The target is a DUF4258 domain-containing protein from Rhodospirillales.

Target sequence: MYEDEAETIRTMMRARARIIYSKHADRERMPEREITDRDVRTVLETCLEITQIRENDQGPVWSVEGHDLDGRRLRICVAVKARRNIVIVVTTIELK

Starting nanobody, numbered sequentially along the chain: EVQLVESGGGLVQAGGSLRLSCVASGITISNLLVAWYRQPPGNERDWVATIYLDRSGPADSVKGRFTVSRDNAKNTLYLQMNSLEPEDTATYYCWDNRNQIWGQGTLVTVSS

Predicted structure:
Amino acid sequence: MYEDEAETIRTMMRARARIIYSKHADRERMPEREITDRDVRTVLETCLEITQIRENDQGPVWSVEGHDLDGRRLRICVAVKARRNIVIVVTTIELK
Amino acid sequence: EVQLVESGGGLVQAGGSLRLSCVASGITISNLLVAWYRQPPGNERDWVATIYLDRSGPADSVKGRFTVSRDNAKNTLYLQMNSLEPEDTATYYCWDNRNQIWGQGTLVTVSS
Repeated sequence: MYEDEAETIRTMMRARARIIYSKHADRERMPEREITDRDVRTVLETCLEITQIRENDQGPVWSVEGHDLDGRRLRICVAVKARRNIVIVVTTIELK
Repeated sequence: EVQLVESGGGLVQAGGSLRLSCVASGITISNLLVAWYRQPPGNERDWVATIYLDRSGPADSVKGRFTVSRDNAKNTLYLQMNSLEPEDTATYYCWDNRNQIWGQGTLVTVSS
């Protein structure tokens, strides 16, 4: 459904987009699930699909899904700043 | 048409080694996340190992014994299996993340 956006995130990651982690993602969700920066980069670079784009107070948040190097399916919720080539990781979720 | 074709399975004694191959056609796997899974008899598919670019990760159960690798010139994914155990008996599948495509599988039987 969001294939144009999926290609956008793949292109940004190929162009070495800067990743910024929210405190929630960095301090809470990633340690809880043992999700590393490398896992996040793998999912974003190889984006399988975007399942949802929702608006919040600070703009649209993309739910990027894909697989990591540990064989897990993850959802990485990101705010995308395409003009600055920045991806802000809002949260991470391990899916079943 | 995108296809993945596994080969190299067979009967091997415990402690032995085997190398599986997965030849891709219709896609180029050099920039894709690709993986090996296995399905033991009567059980669900289990993840074995993943490779993406120069990064790879085996499952804990096969760490130190199995190595995933890729030959981009041949568009082929490999699984080197060493120190095989009867518990490694399964049908082995290769899988492509981007297209969600599985191969047909190749049977590995490890006898004691």

All structures and changes in binding here are computed by a model rather than measured.

Incorporating T50I+N97R+R98N is predicted to reduce affinity sharply. In the starting binder, T50 rests against target L69, N97 hydrogen-bonds to target H67 and the backbone of T46, and R98 forms a salt bridge with target E3 while lying against R10. The variant cannot be placed reliably on the target. Lost polar contacts may be responsible, but we cannot separate the three mutations. The starting sequence remains our working design.

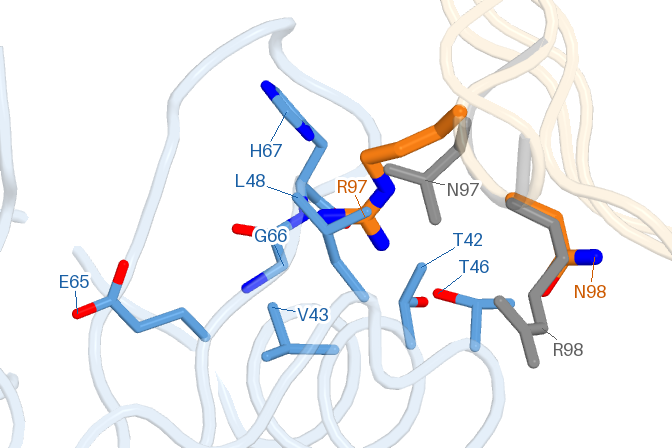
N97R and R98N near target T46, L48 and H67, overlaid on the earlier pose, with old side chains gray, new ones orange and target residues blue. Each close-up shows one of several predicted models, with close polar atoms joined by dashes; the description keeps to bonds found in a majority of the models.

The R55W variant is expected to lose much of its affinity for the target. Binder R55, in CDR2, lies along target R38 and L69 and makes a salt bridge with E45. Tryptophan offers a broad surface for packing but no positive charge, and the model finds no convincing complex. Losing the charge pair, accommodating a rigid ring, or both could explain this.

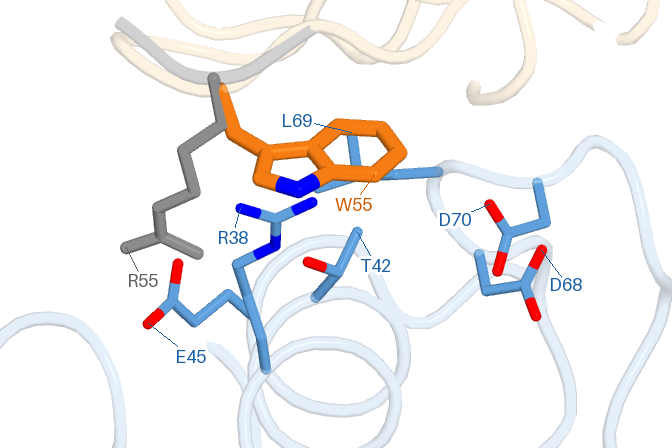
R55W overlaid on the earlier pose, near target R38, E45 and L69.

Per the model, binding after T50S+Y52M+R98Y moves far downward from the working design. Binder Y52 normally packs against target E45 and T46 and hydrogen-bonds to E45, a bond methionine cannot supply. Serine removes a methyl group beside target L69, and tyrosine at 98 gives up the salt bridge to target E3. No dependable pose emerges, and any of these losses could contribute.

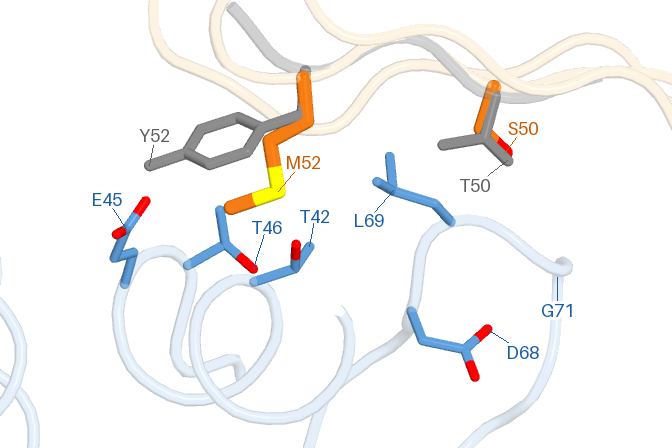
Y52M and T50S overlaid on the earlier pose, near target E45, T46 and L69.

The binder with G57L should bind much less avidly than the working design, by prediction. G57 in CDR2 only grazes target L69, yet leucine here leaves the binding mode unresolved. Glycine takes little room and allows unusual backbone angles, so a larger residue may crowd the interface or distort the loop. A residue with little contact can still matter.

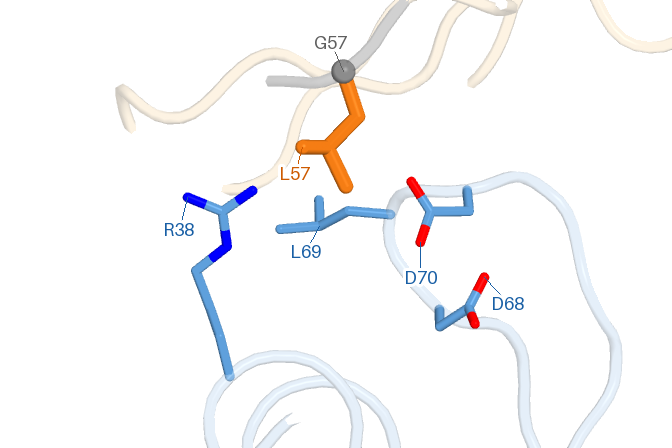
G57L overlaid on the earlier pose, near target R38 and L69.

For the S30A variant, the predicted verdict is an equivalent binder. Position 30, in CDR1, has no consistent contact with the target as either serine or alanine, so removing its hydroxyl apparently costs nothing. The working design stays as it is.

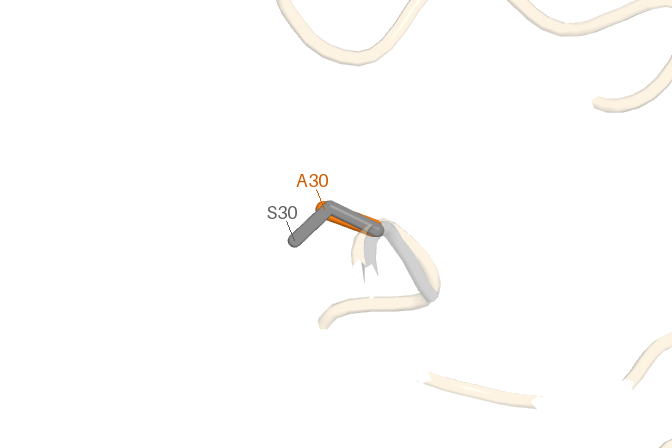
S30A, with no target residue close enough to be drawn.

Incorporating R98H is predicted to reduce affinity. Binder R98, in CDR3, pairs with target E3 and packs against target R10 despite their like charges. Histidine is shorter and mostly neutral, so it could ease that repulsion, but it probably reproduces neither favorable contact. Its pose is uncertain.

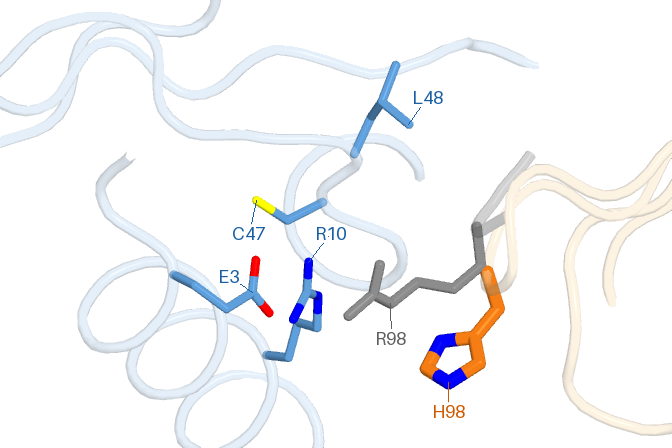
R98H near target E3, R10 and L48.

The L33N+R55T+W95F variant is expected to lose affinity heavily. Binder L33 packs against target T46, W95 against target H67, and R55 supplies the salt bridge to target E45. Together the mutations make one nonpolar contact polar, shrink an aromatic ring and remove a charge. No credible complex results, and we cannot apportion the loss.

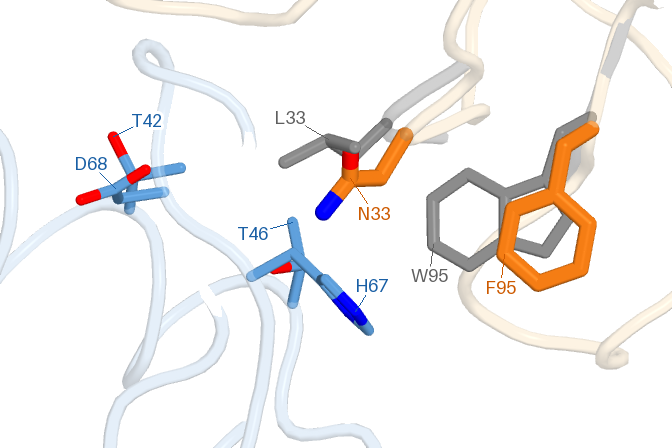
L33N and W95F overlaid on the earlier pose, near target T46 and H67.

Per the model, binding after T50Y moves steeply downward. The small threonine in the binder's CDR2 sits against target L69. Tyrosine might in principle cover more of that leucine, but the variant settles into no trustworthy pose, suggesting there is too little room for the ring.

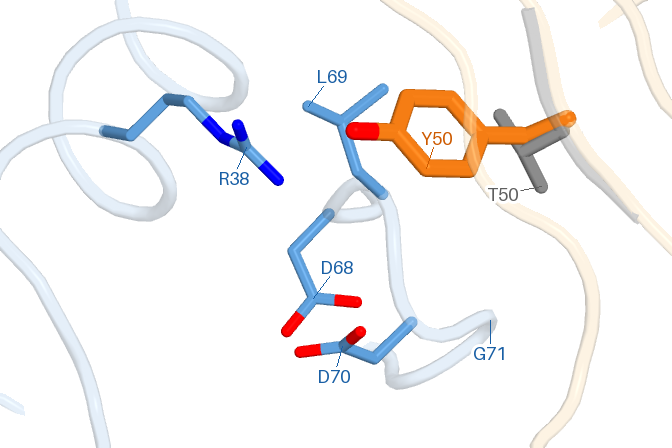
T50Y overlaid on the earlier pose, near target D68, L69 and D70.

The binder with T50K is predicted to bind far less avidly than the working design. Lysine replaces the same contact with target L69, and although target D68 and D70 are nearby, no reliable complex forms. Tyrosine and lysine differ in chemistry but are both much longer than threonine, which points to size as a shared problem.

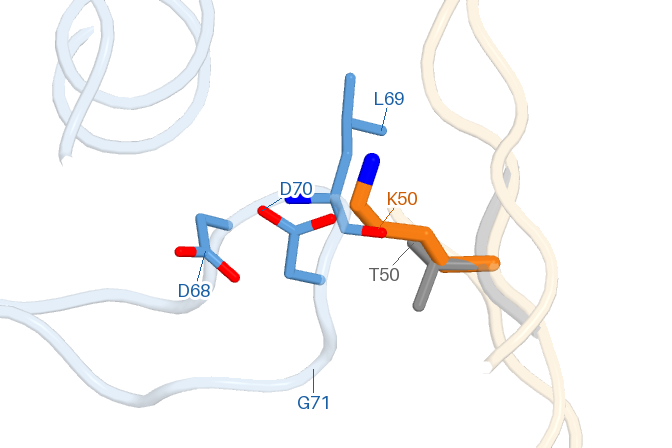
T50K overlaid on the earlier pose, near target D68, L69 and D70.

For R98G, the computed verdict is a severely impaired binder. Glycine removes the side chain that reaches target E3 and R10, may loosen CDR3, and leaves the pose undetermined. Taken with histidine, this suggests that arginine's reach and charge are worth more than relief from the like charge of target R10.

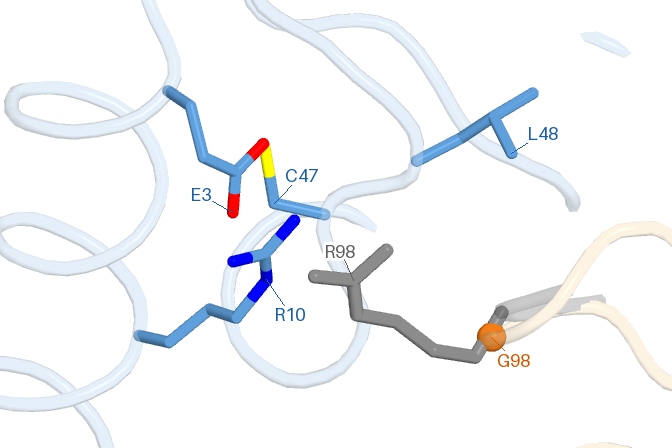
R98G near target E3, R10 and L48.

Incorporating N97Q is predicted to boost affinity greatly. Asparagine in CDR3 hydrogen-bonds to target H67 and the backbone of T46. Glutamine carries the same amide one methylene further out: it bonds to target T46 and H67, adds a bond to the H67 backbone, and packs against L48. Binder R55 also gains a hydrogen bond to target T42. The extra reach seems to let the amide meet more partners. N97Q is carried forward into the working design.

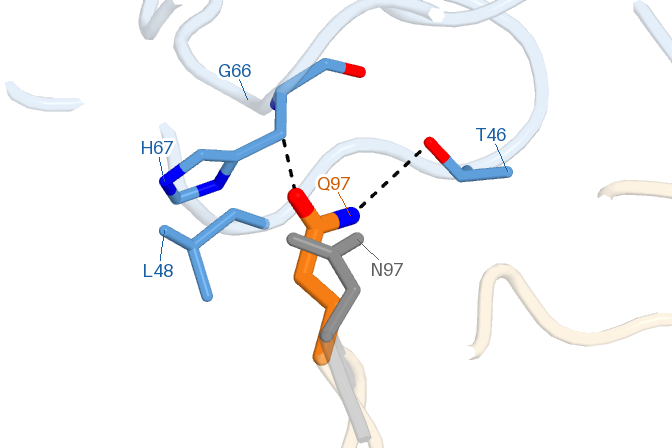
N97Q among target T46, L48, G66 and H67.

The T28S+S30A+S56T variant is expected to keep about the affinity of the new working design. Binder positions 28 and 30 make no lasting target contact before or after. S56 brushes target R38 and L69, whereas threonine brushes only R38. These conservative changes at the periphery appear to matter little, and they are not kept.

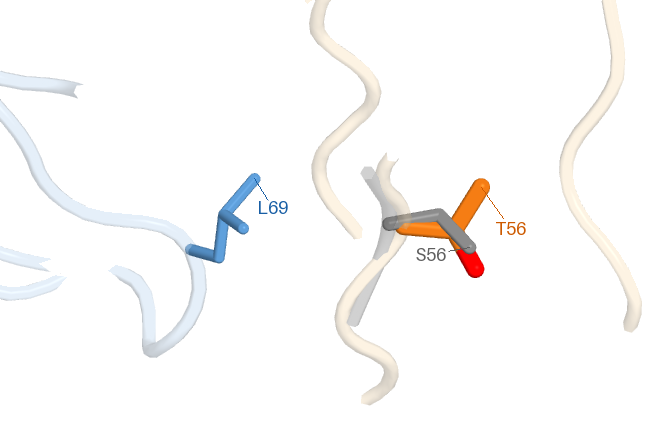
S56T near target L69.

Per the model, binding after V34L+S56T+Q97H moves downward relative to the working design. Binder position 34 stays out of steady contact, and T56 just skims target R38. Histidine at 97 packs against target T46, L48 and H67 and retains the bond to the H67 backbone, but loses glutamine's other hydrogen bonds to T46 and H67. That loss is a plausible cause, though this step does not isolate it.

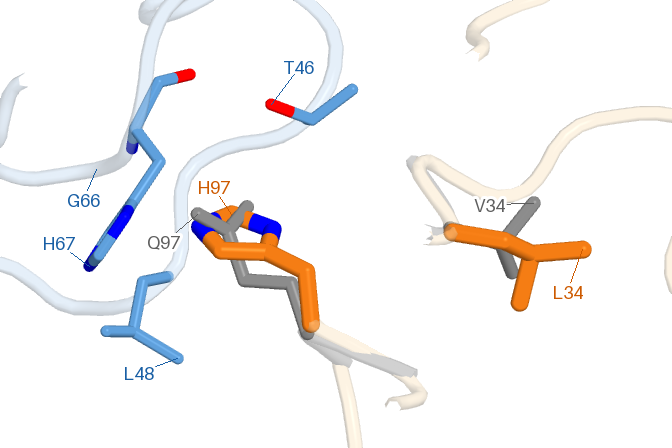
Q97H and V34L, with target T46, L48 and H67.

The binder with T50G+S56L+Q97K should, by prediction, bind much less avidly than the working design. Glycine removes the side chain resting on target L69, and leucine adds bulk where serine lightly meets target R38 and L69. Lysine at 97 can donate hydrogen bonds but, unlike glutamine, cannot accept them. With no secure pose, the individual effects remain unknown.

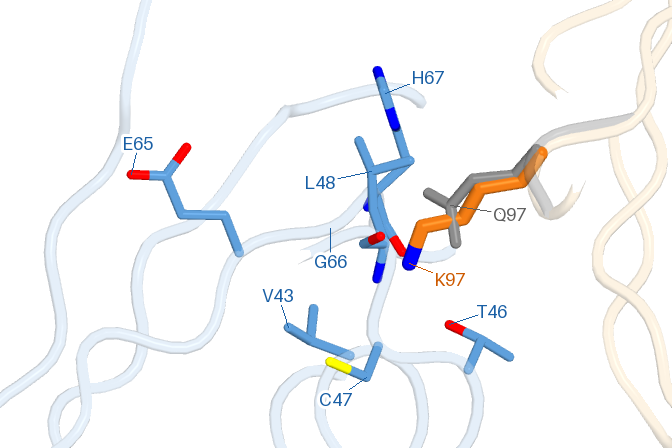
Q97K overlaid on the earlier pose, near target T46, L48 and H67.

For N31D, the modelled verdict is an equivalent binder. Neither asparagine nor aspartate at this CDR1 position touches the target consistently, so the added negative charge has no evident partner to attract or repel. The working design is unchanged.

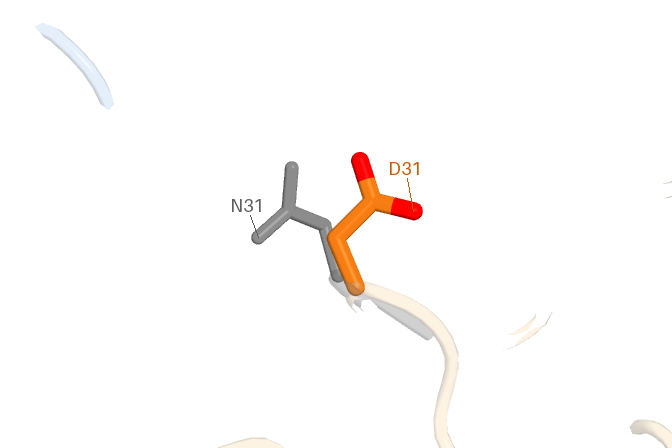
N31D, with no target residue close enough to be drawn.

Incorporating Q97H alone is predicted to reduce affinity sharply. Again the ring packs against target T46, L48 and H67 and keeps only the hydrogen bond to the H67 backbone. With the mutation isolated, we can infer that packing does not substitute for the amide's bonds. The contacts do not explain why the loss is milder alongside V34L+S56T.

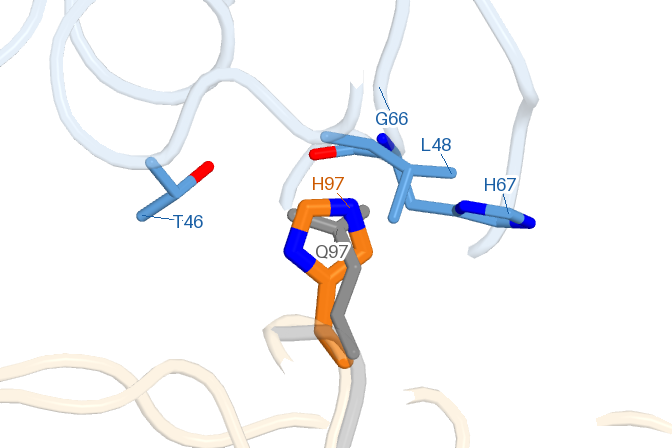
Q97H among target T46, L48, G66 and H67.

The N31D+S56T+P58Y variant is expected to gain affinity for the target. Binder D31 remains out of contact, and T56 brushes target R38 and L69 as serine does. Tyrosine at 58 lightly touches target L69, where proline has no steady contact, while binder T50 stops packing on that leucine. These small shifts do not clearly explain the gain. N31D and S56T have each appeared in neutral steps, which makes P58Y a reasonable candidate, but it is never tested alone. All three mutations are carried forward.

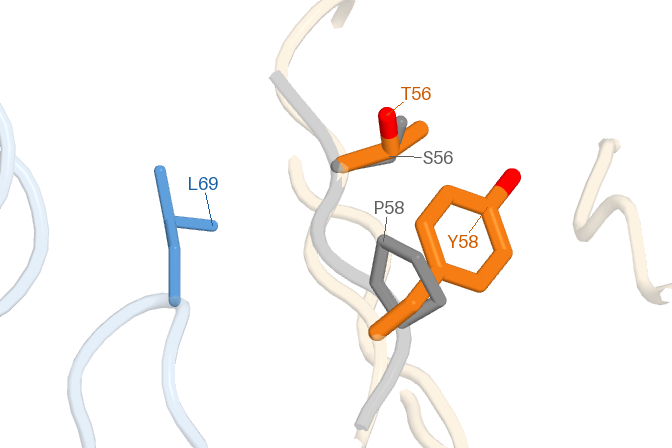
S56T and P58Y near target L69.

The best design overall is therefore N31D+S56T+P58Y+N97Q, with a confidently modelled interface and predicted binding far better than at the start.

Final sequence: EVQLVESGGGLVQAGGSLRLSCVASGITISDLLVAWYRQPPGNERDWVATIYLDRTGYADSVKGRFTVSRDNAKNTLYLQMNSLEPEDTATYYCWDQRNQIWGQGTLVTVSS

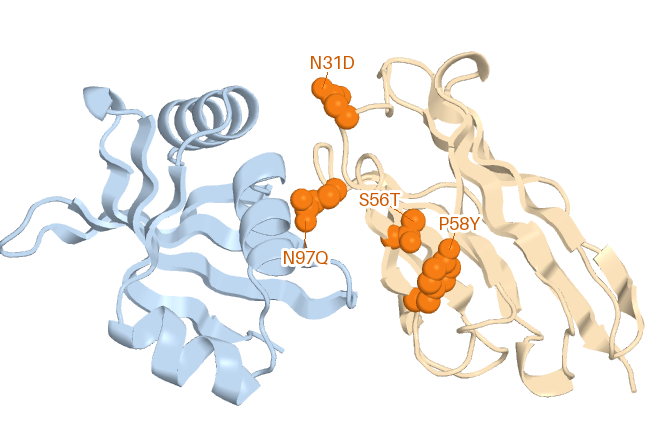
The whole final complex, with the target pale blue, the binder pale orange and side chains that differ from the start as orange spheres.

What does this target want from a binder? At target T46, L48 and H67, the predictions favor glutamine at binder position 97, an amide long enough to combine several hydrogen bonds with packing. Binder L33, W95 and Q100 pack on target T46, H67 and L48, respectively. On the target helix bearing T42 and E45, the favored design offers Y52 as an aromatic hydrogen-bond donor and R55 as a long, positive side chain that bonds to T42 and pairs with E45. Framework W47 covers the target loop from L69 to G71. Of these supporting residues, only R55 is tested alone.

The predictions also favor arginine at binder position 98, which still packs on target R10 in the final complex, although its salt bridge to E3 is no longer seen. Near target L69, they favor keeping binder T50 and G57 small, while tyrosine at 58 is accommodated and may help. They argue against long or bulky residues at 50 and 57, replacing either arginine with the neutral residues tried, and trading the amide at 97 for histidine. The modest changes tried at binder positions 28, 30 and 31, away from the target, are predicted to make little difference.